# Reading an Acidic, Helix-Lined Surface, One Mutation at a Time

## The surface being covered

The target is a xylose isomerase-like TIM barrel protein from Phaeobacter, and the sequence shown may be just one domain of it. The binder is a 65-residue minibinder that lays one long helix across a patch of target helices and a short loop. The patch mixes acidic side chains, a few arginines, and small nonpolar residues.

Target sequence: MTAISYQLYGSRNWPLADTLSMLAEAGYKHVEGYGALFAQAPSLAEDLRAAGLSMPTLHYGLDDLERDPQAAIDLGRAVGAEAIFAPMLQAPDRPVDPVGWQAFAARLVAAGRPLQEAGFVFGWHNHDFELADLGDGVMPLDIIAGAAPELKLELDLGWTARAGHDPVAMVERFAGQIHAAHIKDVAPAGACTDEDGWADVGHGMVTWAPVHAALQQAGVRRYVIEHDNPSDHRRCARRSLATVQAF

Starting binder sequence: MSERELRRFALYMQLIEIKIQRDKVSYQLTEAIANGSDEEIIQELYDEYMQLNEQEAEVNKKLAQ

Predicted complex (target, then binder):
Amino acid sequence: MTAISYQLYGSRNWPLADTLSMLAEAGYKHVEGYGALFAQAPSLAEDLRAAGLSMPTLHYGLDDLERDPQAAIDLGRAVGAEAIFAPMLQAPDRPVDPVGWQAFAARLVAAGRPLQEAGFVFGWHNHDFELADLGDGVMPLDIIAGAAPELKLELDLGWTARAGHDPVAMVERFAGQIHAAHIKDVAPAGACTDEDGWADVGHGMVTWAPVHAALQQAGVRRYVIEHDNPSDHRRCARRSLATVQAF
Amino acid sequence: MSERELRRFALYMQLIEIKIQRDKVSYQLTEAIANGSDEEIIQELYDEYMQLNEQEAEVNKKLAQ
């Protein structure tokens, strides 16, 4: 049975208590955390429990993780997480060649080791820049995914589609490495510009039936609904859940 | 890997080490200022932060070659 989470980042502009109440009312059982949330929510574990929500996955900044891995471990234990993903490498830090991406992949392997020893899955959440062609069809994400068997992916299918790649092909390419998938939809060109061109799941251009089939074939059992900038997070949460439940 | 690739890999690893240490020093410096630590402690952290910036610039210069 596939578990459905909501990535809280999309609701960052609403009070957390209102968001958790809205998600519980809409029928969610799981959420995914993000870095800025943890600094702003000192009672997060209690708030989740009171709302009847769990946080099986969370995003944690790579720099913060490297500075203080024990803080990430303590947080993951407090909220009962199973997996922690690093989500971003800022543009000035991105390598320009495959050797640089190999060094970055080694960095991820090292950063993940304390988390894995503590019992967490650790992995990388992609945006668009990891899907660039480094030459001969090699992508940074290939190098990251190939670095070590214990380094997993949270494959973001909205960013995949926005980068111009077929989500089905990318699921198949990284099958075996994917721990969770971001179920994120893209509006047609020129639509939803007030929402950065994202769409509620099922209301954009991604054809979800074959993507869902590919994810199931790859053994992926955790779907994370995300929209980076909804104008109405209640609309987004309700419509997206209805779509994913109908898979 | 070629000799050039091994040299570049080592330079990238040096950048990563500098970045990790600088982030740690930056965090300590911010905390020391907020807590009203002795001026000497703050100055030592600031000096270390600036030395790491200089090291980063040198490694980036070598990578640009």
């Amino acid at each position: 049975m596939t578990a459905i989470s909501y990535q809280l980042y999309g609701s960052r502009n609403w009070p957390l208590a209102d968001t958790l109440s809205m998600l519980a009312e809409a029928g969610y059982k799981h959420v995914e955390g993000y870095g800025a949330l943890f600094a702003q929510a000192p009672s997060l574990a209690e708030d989740l429990r009171a709302a009847g929500l769990s946080m099986p996955t969370l995003h944690y900044g790579l720099d913060d993780l490297e500075r203080d891995p024990q803080a990430a471990i303590d947080l993951g234990r407090a909220v009962g997480a199973e997996a922690i993903f690093a989500p971003m490498l800022q543009a000035p830090d991105r390598p320009v060649d495959p050797v640089g991406w190999q060094a970055f992949a080694a960095r991820l392997v090292a950063a993940g080791r304390p988390l894995q020893e503590a019992g967490f899955v650790f992995g990388w959440h992609n945006h668009d820049f990891e899907l660039a062609d480094l030459g001969d069809g090699v992508m940074p994400l290939d190098i990251i995914a190939g670095a070590a068997p214990e380094l997993k992916l949270e494959l973001d299918l909205g960013w995949t589609a926005r980068a111009g790649h077929d989500p089905v092909a990318m699921v198949e390419r990284f099958a075996g490495q994917i721990h969770a998938a971001h179920i994120k939809d893209v509006a047609p060109a020129g639509a939803c510009t007030d929402e950065d061109g994202w769409a509620d799941v099922g209301h954009g251009m991604v054809t979800w039936a074959p993507v869902h089939a590919a994810l199931q074939q790859a053994g992926v059992r955790r779907y994370v609904i995300e929209h980076d900038n909804p104008s109405d997070h209640r609309r987004c949460a309700r419509r997206s859940l209805a779509t994913v439940q109908a898979f | 890997m070629s000799e050039r690739e091994l040299r570049r890999f080592a330079l990238y690893m040096q950048l990563i080490e500098i970045k990790i240490q600088r982030d740690k020093v930056s965090y300590q410096l911010t905390e020391a200022i907020a807590n009203g630590s002795d001026e000497e402690i703050i100055q030592e952290l600031y000096d270390e932060y600036m030395q790491l910036n200089e090291q980063e610039a040198e490694v980036n210069k070598k990578l640009a070659q």

On the target, Asp63, Asp64, Glu66 and Arg67 lie toward one end of the patch. Asp93 and the loop residues Pro95 to Asp97 come next, followed by Val99, Gly100, Gln102 and Ala103, with Arg107 nearby. Binder helix 1 makes the contacts.

Structures and outcomes alike are computed: a prediction model's judgment of the interface, not a laboratory assay, decides each verdict. Whether any of these designs really binds is unknown. Each trial starts from the best design so far.

## Helix 1, from Asp97 to Asp63

Trial 1. Problem: Evaluate the effect of Arg8Phe + Phe9Leu + Asp23Ser on the affinity of the binder for the target.

Solution: Affinity is predicted to decrease sharply, so the starting design stays the best. In it, binder Arg8 forms a salt bridge with target Asp97, Phe9 rests against Val99, Gln102 and Ala103, and Asp23 pairs with Arg67 while sitting close to the like-charged Asp63. The variant has no reliable predicted placement, so its new contacts cannot be read. Losing the positive charge opposite Asp97 probably hurts, but three mutations share the result.

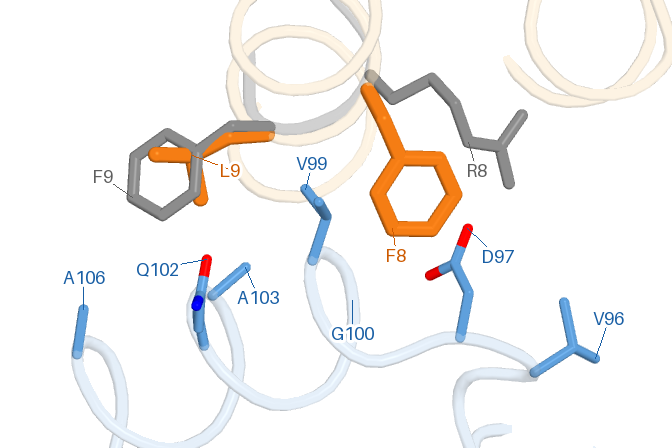
Old side chains are gray, new ones orange and target residues blue: Arg8Phe and Phe9Leu, laid onto the earlier design's pose, near Val96, Asp97, Val99, Gly100, Gln102, Ala103 and Ala106. Only one of the repeated predictions is pictured each time, with dashes for its possible hydrogen bonds; a bond that most other predictions lack is treated as absent in the text.

Trial 2. Problem: Label the Asp23Asn + Glu56Asp variant as gain, loss, or neutral with respect to binding.

Solution: A predicted gain, and both mutations are carried forward. Asp23 in helix 1 had a salt bridge with target Arg67 but crowded the negative Asp63. Asn23 gives up that salt bridge and instead hydrogen-bonds to Asp63 and lies against it. Removing the like charge is a plausible reason for the gain. Residue 56, in helix 2, has no steady target contact before or after, though the trial does not separate the two mutations.

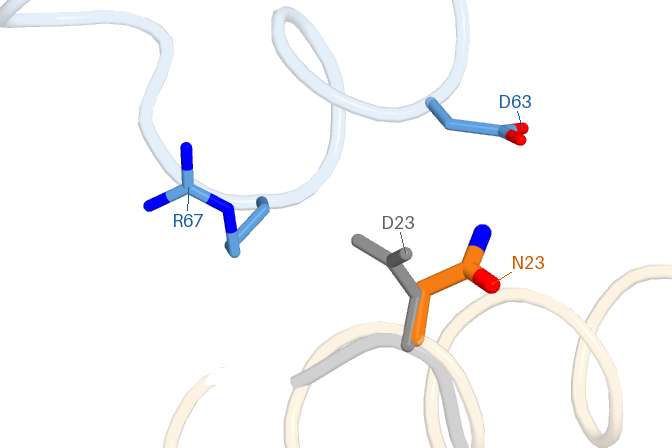
Asp23Asn beside target residues Asp63 and Arg67.

Trial 3. Problem: What is the expected affinity change for the Glu5Asp + Phe9Tyr + Asn23Tyr variant?

Solution: An increase is expected, and all three mutations join the best design so far. Asp5 rests on target Val99 just as Glu5 did, and Tyr9 keeps Phe9's neighbors, Val99, Gln102 and Ala103. The visible change is at position 23, where Tyr reaches Asp63, Asp64 and Arg67 and hydrogen-bonds to Asp64; Asn touched only Asp63. The larger aromatic side chain may explain the improvement, but the other two mutations could contribute.

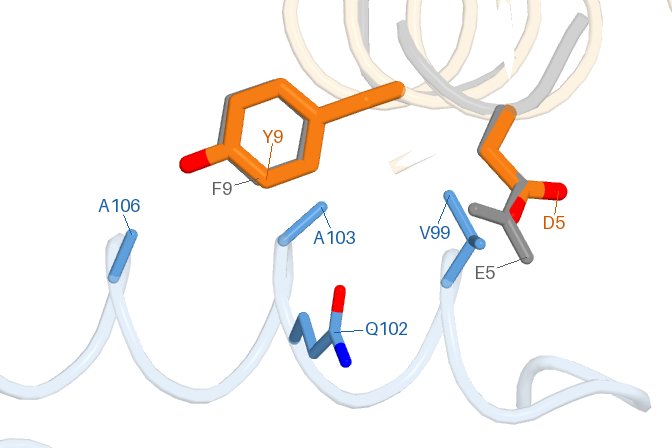
Phe9Tyr and Glu5Asp near target residues Val99, Gln102, Ala103 and Ala106.

Trial 4. Problem: Is the Arg8Lys + Tyr23Arg variant predicted to be worse at binding the target than the best design so far?

Solution: Yes, it is predicted to be much worse, and neither mutation is kept. Arg8 had its salt bridge with target Asp97, and Tyr23 had its contacts with Asp63, Asp64 and Arg67. No dependable pose emerges for the variant. Arg23 could be drawn to the two acids, but it would also bring positive charge near Arg67, which may count against it. Lys8 keeps the charge of Arg8, so charge alone does not account for any harm there.

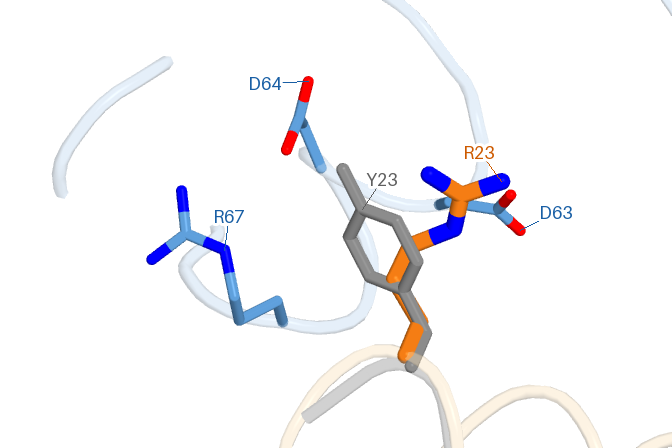
Tyr23Arg, laid onto the earlier design's pose, near target residues Asp63, Asp64 and Arg67.

## The N-terminal loop and the Glu66 side

Trial 5. Problem: Evaluate the effect of Met1Trp + Tyr9Phe + Tyr23Asn on the affinity of the binder for the target.

Solution: Affinity is predicted to fall a long way, and the best design is unchanged. Met1, in the loop before helix 1, lay against target Val99. In the variant the binder shifts, residues 1, 9 and 23 all lose steady contact, and Lys24 leaves Arg67. Phe9 and Asn23 both featured in an earlier best design, so neither is unworkable in itself. Bulky Trp1 is the newcomer, but this trial cannot single it out.

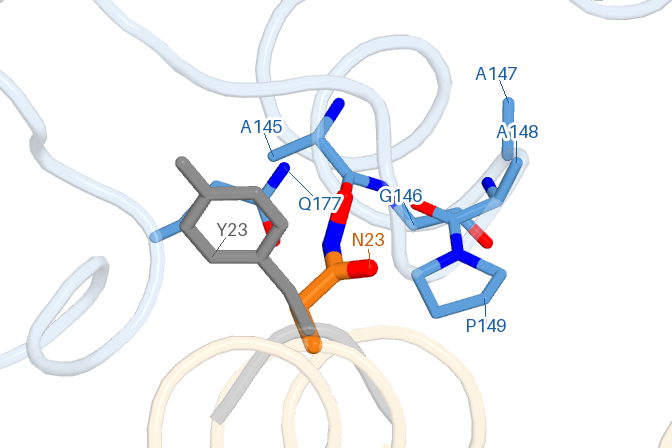
Tyr23Asn, with the old binder laid onto the new pose, near target residues Ala145, Gly146, Ala147, Ala148, Pro149 and Gln177.

Trial 6. Problem: Label the Asp5Met + Ile20Met variant as gain, loss, or neutral with respect to binding.

Solution: A large predicted loss; both mutations are dropped. Yet Met5 still rests on target Val99, as Asp5 did, and Met20 still lies against Glu66, as Ile20 did. The one recorded loss is the contact between binder Lys24 and target Arg67. That seems too little to explain so large a drop, and the contacts offer no better reason.

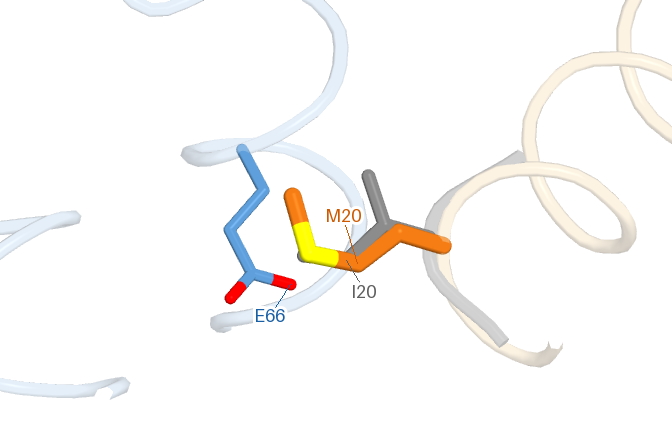
Ile20Met beside target residue Glu66.

Trial 7. Problem: What is the expected affinity change for the Met1Leu + Ile20Ser + Tyr23Lys variant?

Solution: A large decrease is expected, leaving the best design in place. The old side chains touched target Val99 from position 1, Glu66 from position 20, and Asp63, Asp64 and Arg67 from position 23. The variant's pose is too uncertain to show what replaces them. Ser20 is smaller and more polar than Ile, and Lys23 lacks an aromatic ring, so lost packing is a reasonable guess for the group as a whole.

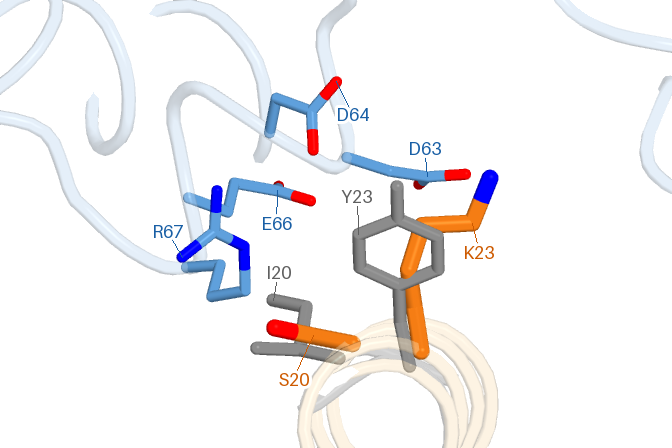
Tyr23Lys and Ile20Ser, laid onto the earlier design's pose, near target residues Asp63, Asp64, Glu66 and Arg67.

Trial 8. Problem: Is the Ile20His + Tyr23Arg variant predicted to be worse at binding the target than the best design so far?

Solution: Yes, far worse by prediction, and the design reverts. Ile20 sat against target Glu66, while Tyr23 covered Asp63 and Arg67 and hydrogen-bonded to Asp64. The model does not settle on a placement for the replacements. Both are more polar than what they replace, and Arg23 again puts positive charge near Arg67; either could contribute.

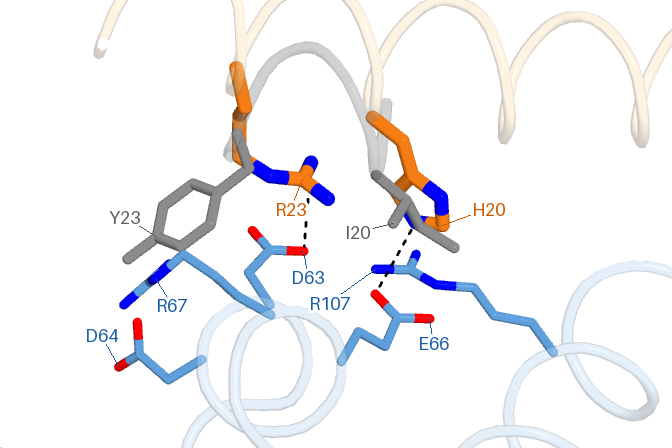
Tyr23Arg and Ile20His near target residues Asp63, Asp64, Glu66, Arg67 and Arg107.

## Asp93, Asp64 and the Val99 patch

Trial 9. Problem: Evaluate the effect of Ser2Thr + Tyr23Asn + Asn60Arg on the affinity of the binder for the target.

Solution: Affinity is predicted to drop steeply, so nothing is carried forward. This happens despite new contacts: Arg60, in helix 2, forms a salt bridge with target Asp93 and hydrogen-bonds to the backbone of Pro92, and binder Tyr12 gains a hydrogen bond to the backbone of Val96. Against that, Asn23 keeps only Asp63, Tyr12 leaves Ala103, and Lys24 leaves Arg67. Residue 2 has no steady contact either way. The smaller side chain at 23 may cost more than Arg60 returns.

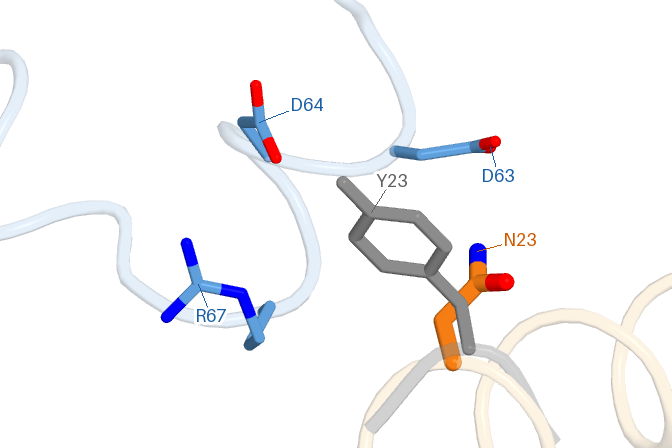
Tyr23Asn near target residues Asp63, Asp64 and Arg67.

Trial 10. Problem: Label the Ser2Thr + Tyr9Phe variant as gain, loss, or neutral with respect to binding.

Solution: Loss, and a large one by prediction; the best design stands. Ser2 had no steady target contact, whereas Tyr9 lay against Val99, Gln102 and Ala103. The variant yields no trustworthy pose. Phe9 lacks only Tyr's hydroxyl, which suggests that this polar group matters in the current design, but Thr2 has not been ruled out.

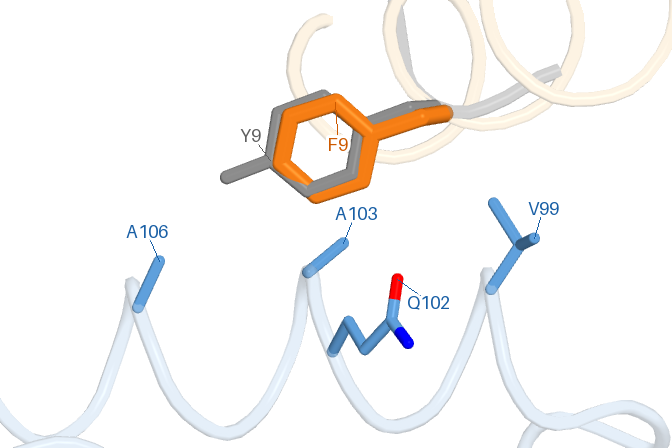
Tyr9Phe, laid onto the earlier design's pose, near target residues Val99, Gln102, Ala103 and Ala106.

## The middle of helix 1

Trial 11. Problem: What is the expected affinity change for the Arg8Lys + Ile16Met variant?

Solution: A steep decrease is expected, and both mutations are discarded. On contacts alone this is puzzling. Lys8 keeps the salt bridge with target Asp97 and adds Val99; Met16 keeps Ile16's contacts with Ala103 and Arg107 and adds Phe104. Nothing in the contacts explains the fall.

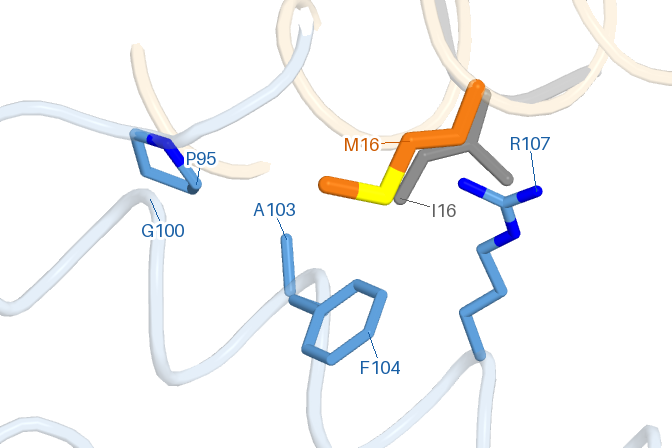
Ile16Met near target residues Pro95, Gly100, Ala103, Phe104 and Arg107.

Trial 12. Problem: Is the Tyr9Phe + Tyr12Asn variant predicted to be worse at binding the target than the best design so far?

Solution: Yes, much worse according to the model, so both tyrosines stay. Tyr12 has the broadest contact in the interface, touching target Pro95, Asp97, Val99, Gly100 and Ala103 and hydrogen-bonding to Asp97. The variant's pose is unreliable. Asn is polar but small and has no ring, so it probably cannot cover the same surface, though Phe9 changes alongside it.

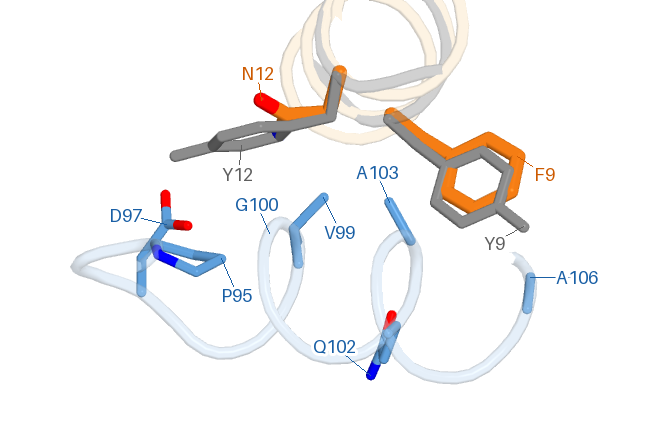
Tyr12Asn and Tyr9Phe, laid onto the earlier design's pose, near target residues Pro95, Asp97, Val99, Gly100, Gln102, Ala103 and Ala106.

Trial 13. Problem: Evaluate the effect of Arg8Tyr + Met13Leu + Lys19Asn on the affinity of the binder for the target.

Solution: Affinity is predicted to decrease greatly, and the best design is retained. Arg8 and Lys19 form salt bridges with target Asp97 and Asp93, and Met13 sits on Ala103. No clear pose replaces that arrangement. Two positive charges facing acids disappear at once, a likely cost, though Leu13 cannot be excluded.

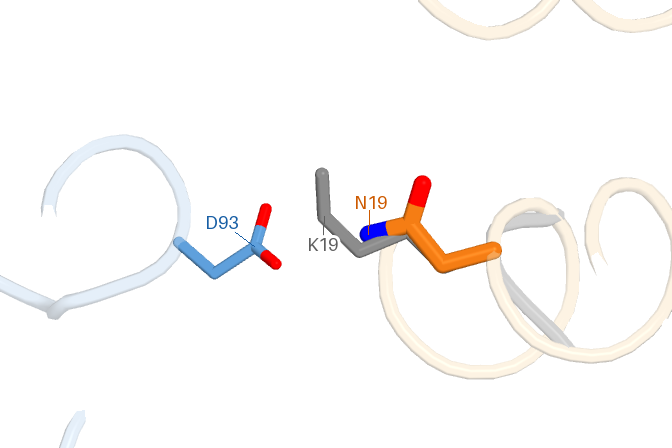
Lys19Asn, laid onto the earlier design's pose, beside target residue Asp93.

## Both ends of the helix, and its center

Trial 14. Problem: Label the Ser2Thr + Tyr9Phe + Tyr23Pro variant as gain, loss, or neutral with respect to binding.

Solution: A severe loss is predicted, and none of the three is kept. Tyr9 and Tyr23 give up their places against the Val99 and Asp63 ends of the patch, and no confident arrangement takes over. Proline tends to disrupt helices, so it is a poor candidate for position 23. But Ser2Thr + Tyr9Phe already fared badly without it, so the loss cannot be pinned on Pro23.

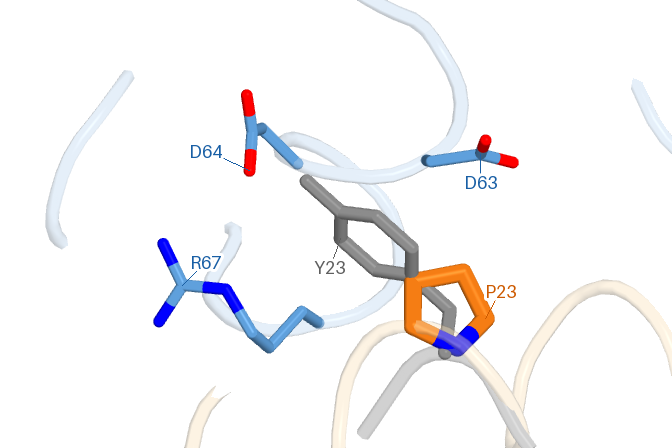
Tyr23Pro, laid onto the earlier design's pose, near target residues Asp63, Asp64 and Arg67.

Trial 15. Problem: What is the expected affinity change for the Tyr12Lys + Ile16Asn variant?

Solution: A pronounced decrease is expected; the best design remains. Tyr12 covered the stretch from Pro95 to Ala103, and Ile16 lay against Ala103 and Arg107. The variant adopts a different pose in which neither new residue holds a steady target contact. Replacing an aromatic and a nonpolar side chain with two polar ones likely weakens the center of the helix.

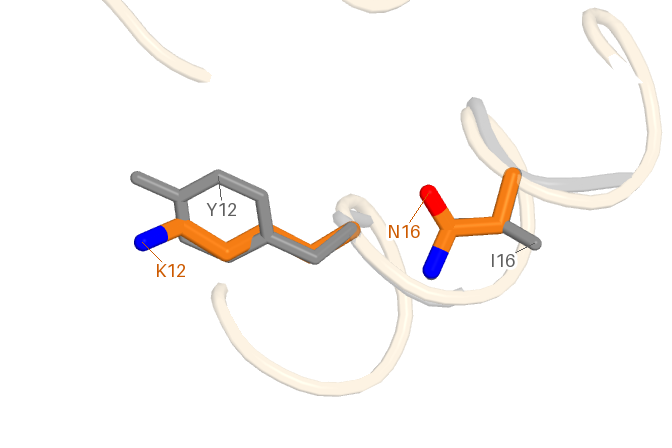
Tyr12Lys and Ile16Asn, with the old binder laid onto the new pose; no target residue is close enough to be drawn.

Trial 16. Problem: Is the Asp5Glu + Tyr23Ser variant predicted to be worse at binding the target than the best design so far?

Solution: Yes, it is predicted to be worse, and the best design is kept. Glu5 rests on target Val99 just as Asp5 does. Ser23 only grazes Asp63 and Arg67, and the hydrogen bond to Asp64 is gone. Ser is probably too small to fill Tyr's place, although Glu5 changed too.

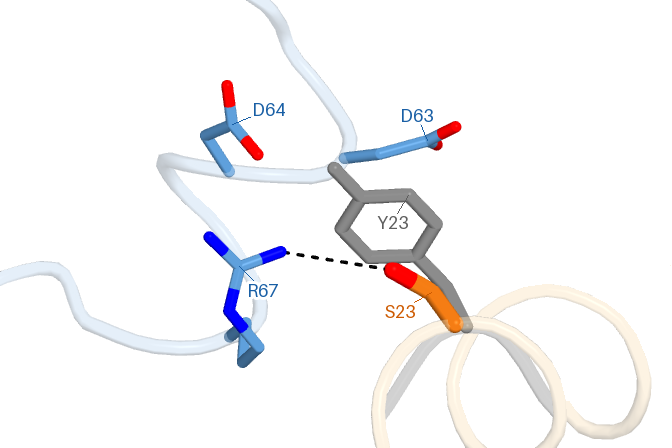
Tyr23Ser near target residues Asp63, Asp64 and Arg67.

## The finished interface

The overall best is the design from trial 3, predicted to be far better than the start. It carries Glu5Asp, Phe9Tyr, Asp23Tyr and Glu56Asp.

Final binder sequence: MSERDLRRYALYMQLIEIKIQRYKVSYQLTEAIANGSDEEIIQELYDEYMQLNEQDAEVNKKLAQ

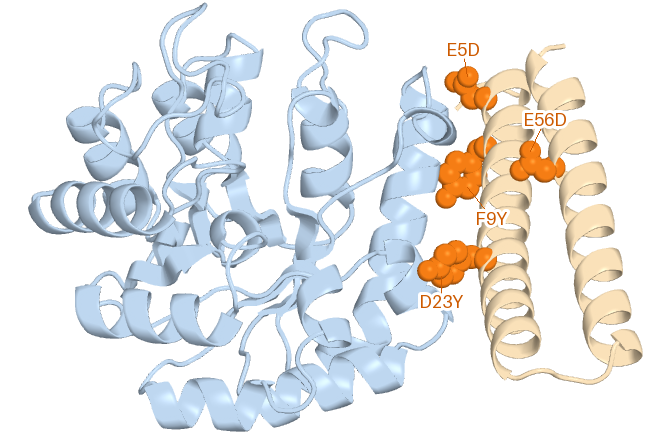
The whole final complex, with the target pale blue, the binder pale orange and the side chains that differ from the start as orange spheres.

## What this target wants from a binder

The predictions favor one helix that matches the patch's mixed character. Tyr12 is its broadest anchor, and a large aromatic that can also hydrogen-bond to target Asp97 suits that position; Asn and Lys both fell, each alongside another mutation. At position 23, Tyr looks best against Asp63, Asp64 and Arg67. Asn improved on Asp, but Asn, Ser, Lys, Arg and Pro all appeared in variants that ranked below the Tyr design.

Position 9 favors Tyr over Phe in the current design, though Phe was never tested there alone. Positive charge suits positions 8 and 19, opposite Asp97 and Asp93. Arg is the safer choice at 8, since both variants with Lys fell for reasons the contacts leave open. Positions 13, 16 and 20 hold nonpolar side chains, and the predictions give no support for swapping them, even for similar ones.

What to avoid, then, is negative charge near Asp63, small or polar replacements for the central Tyr and Ile residues, and loss of the positive charges facing the acids. New contacts at the edge, such as Arg60 with Asp93, did not make up for a weakened center. Because most mutations were tested in company, these are leanings rather than rules.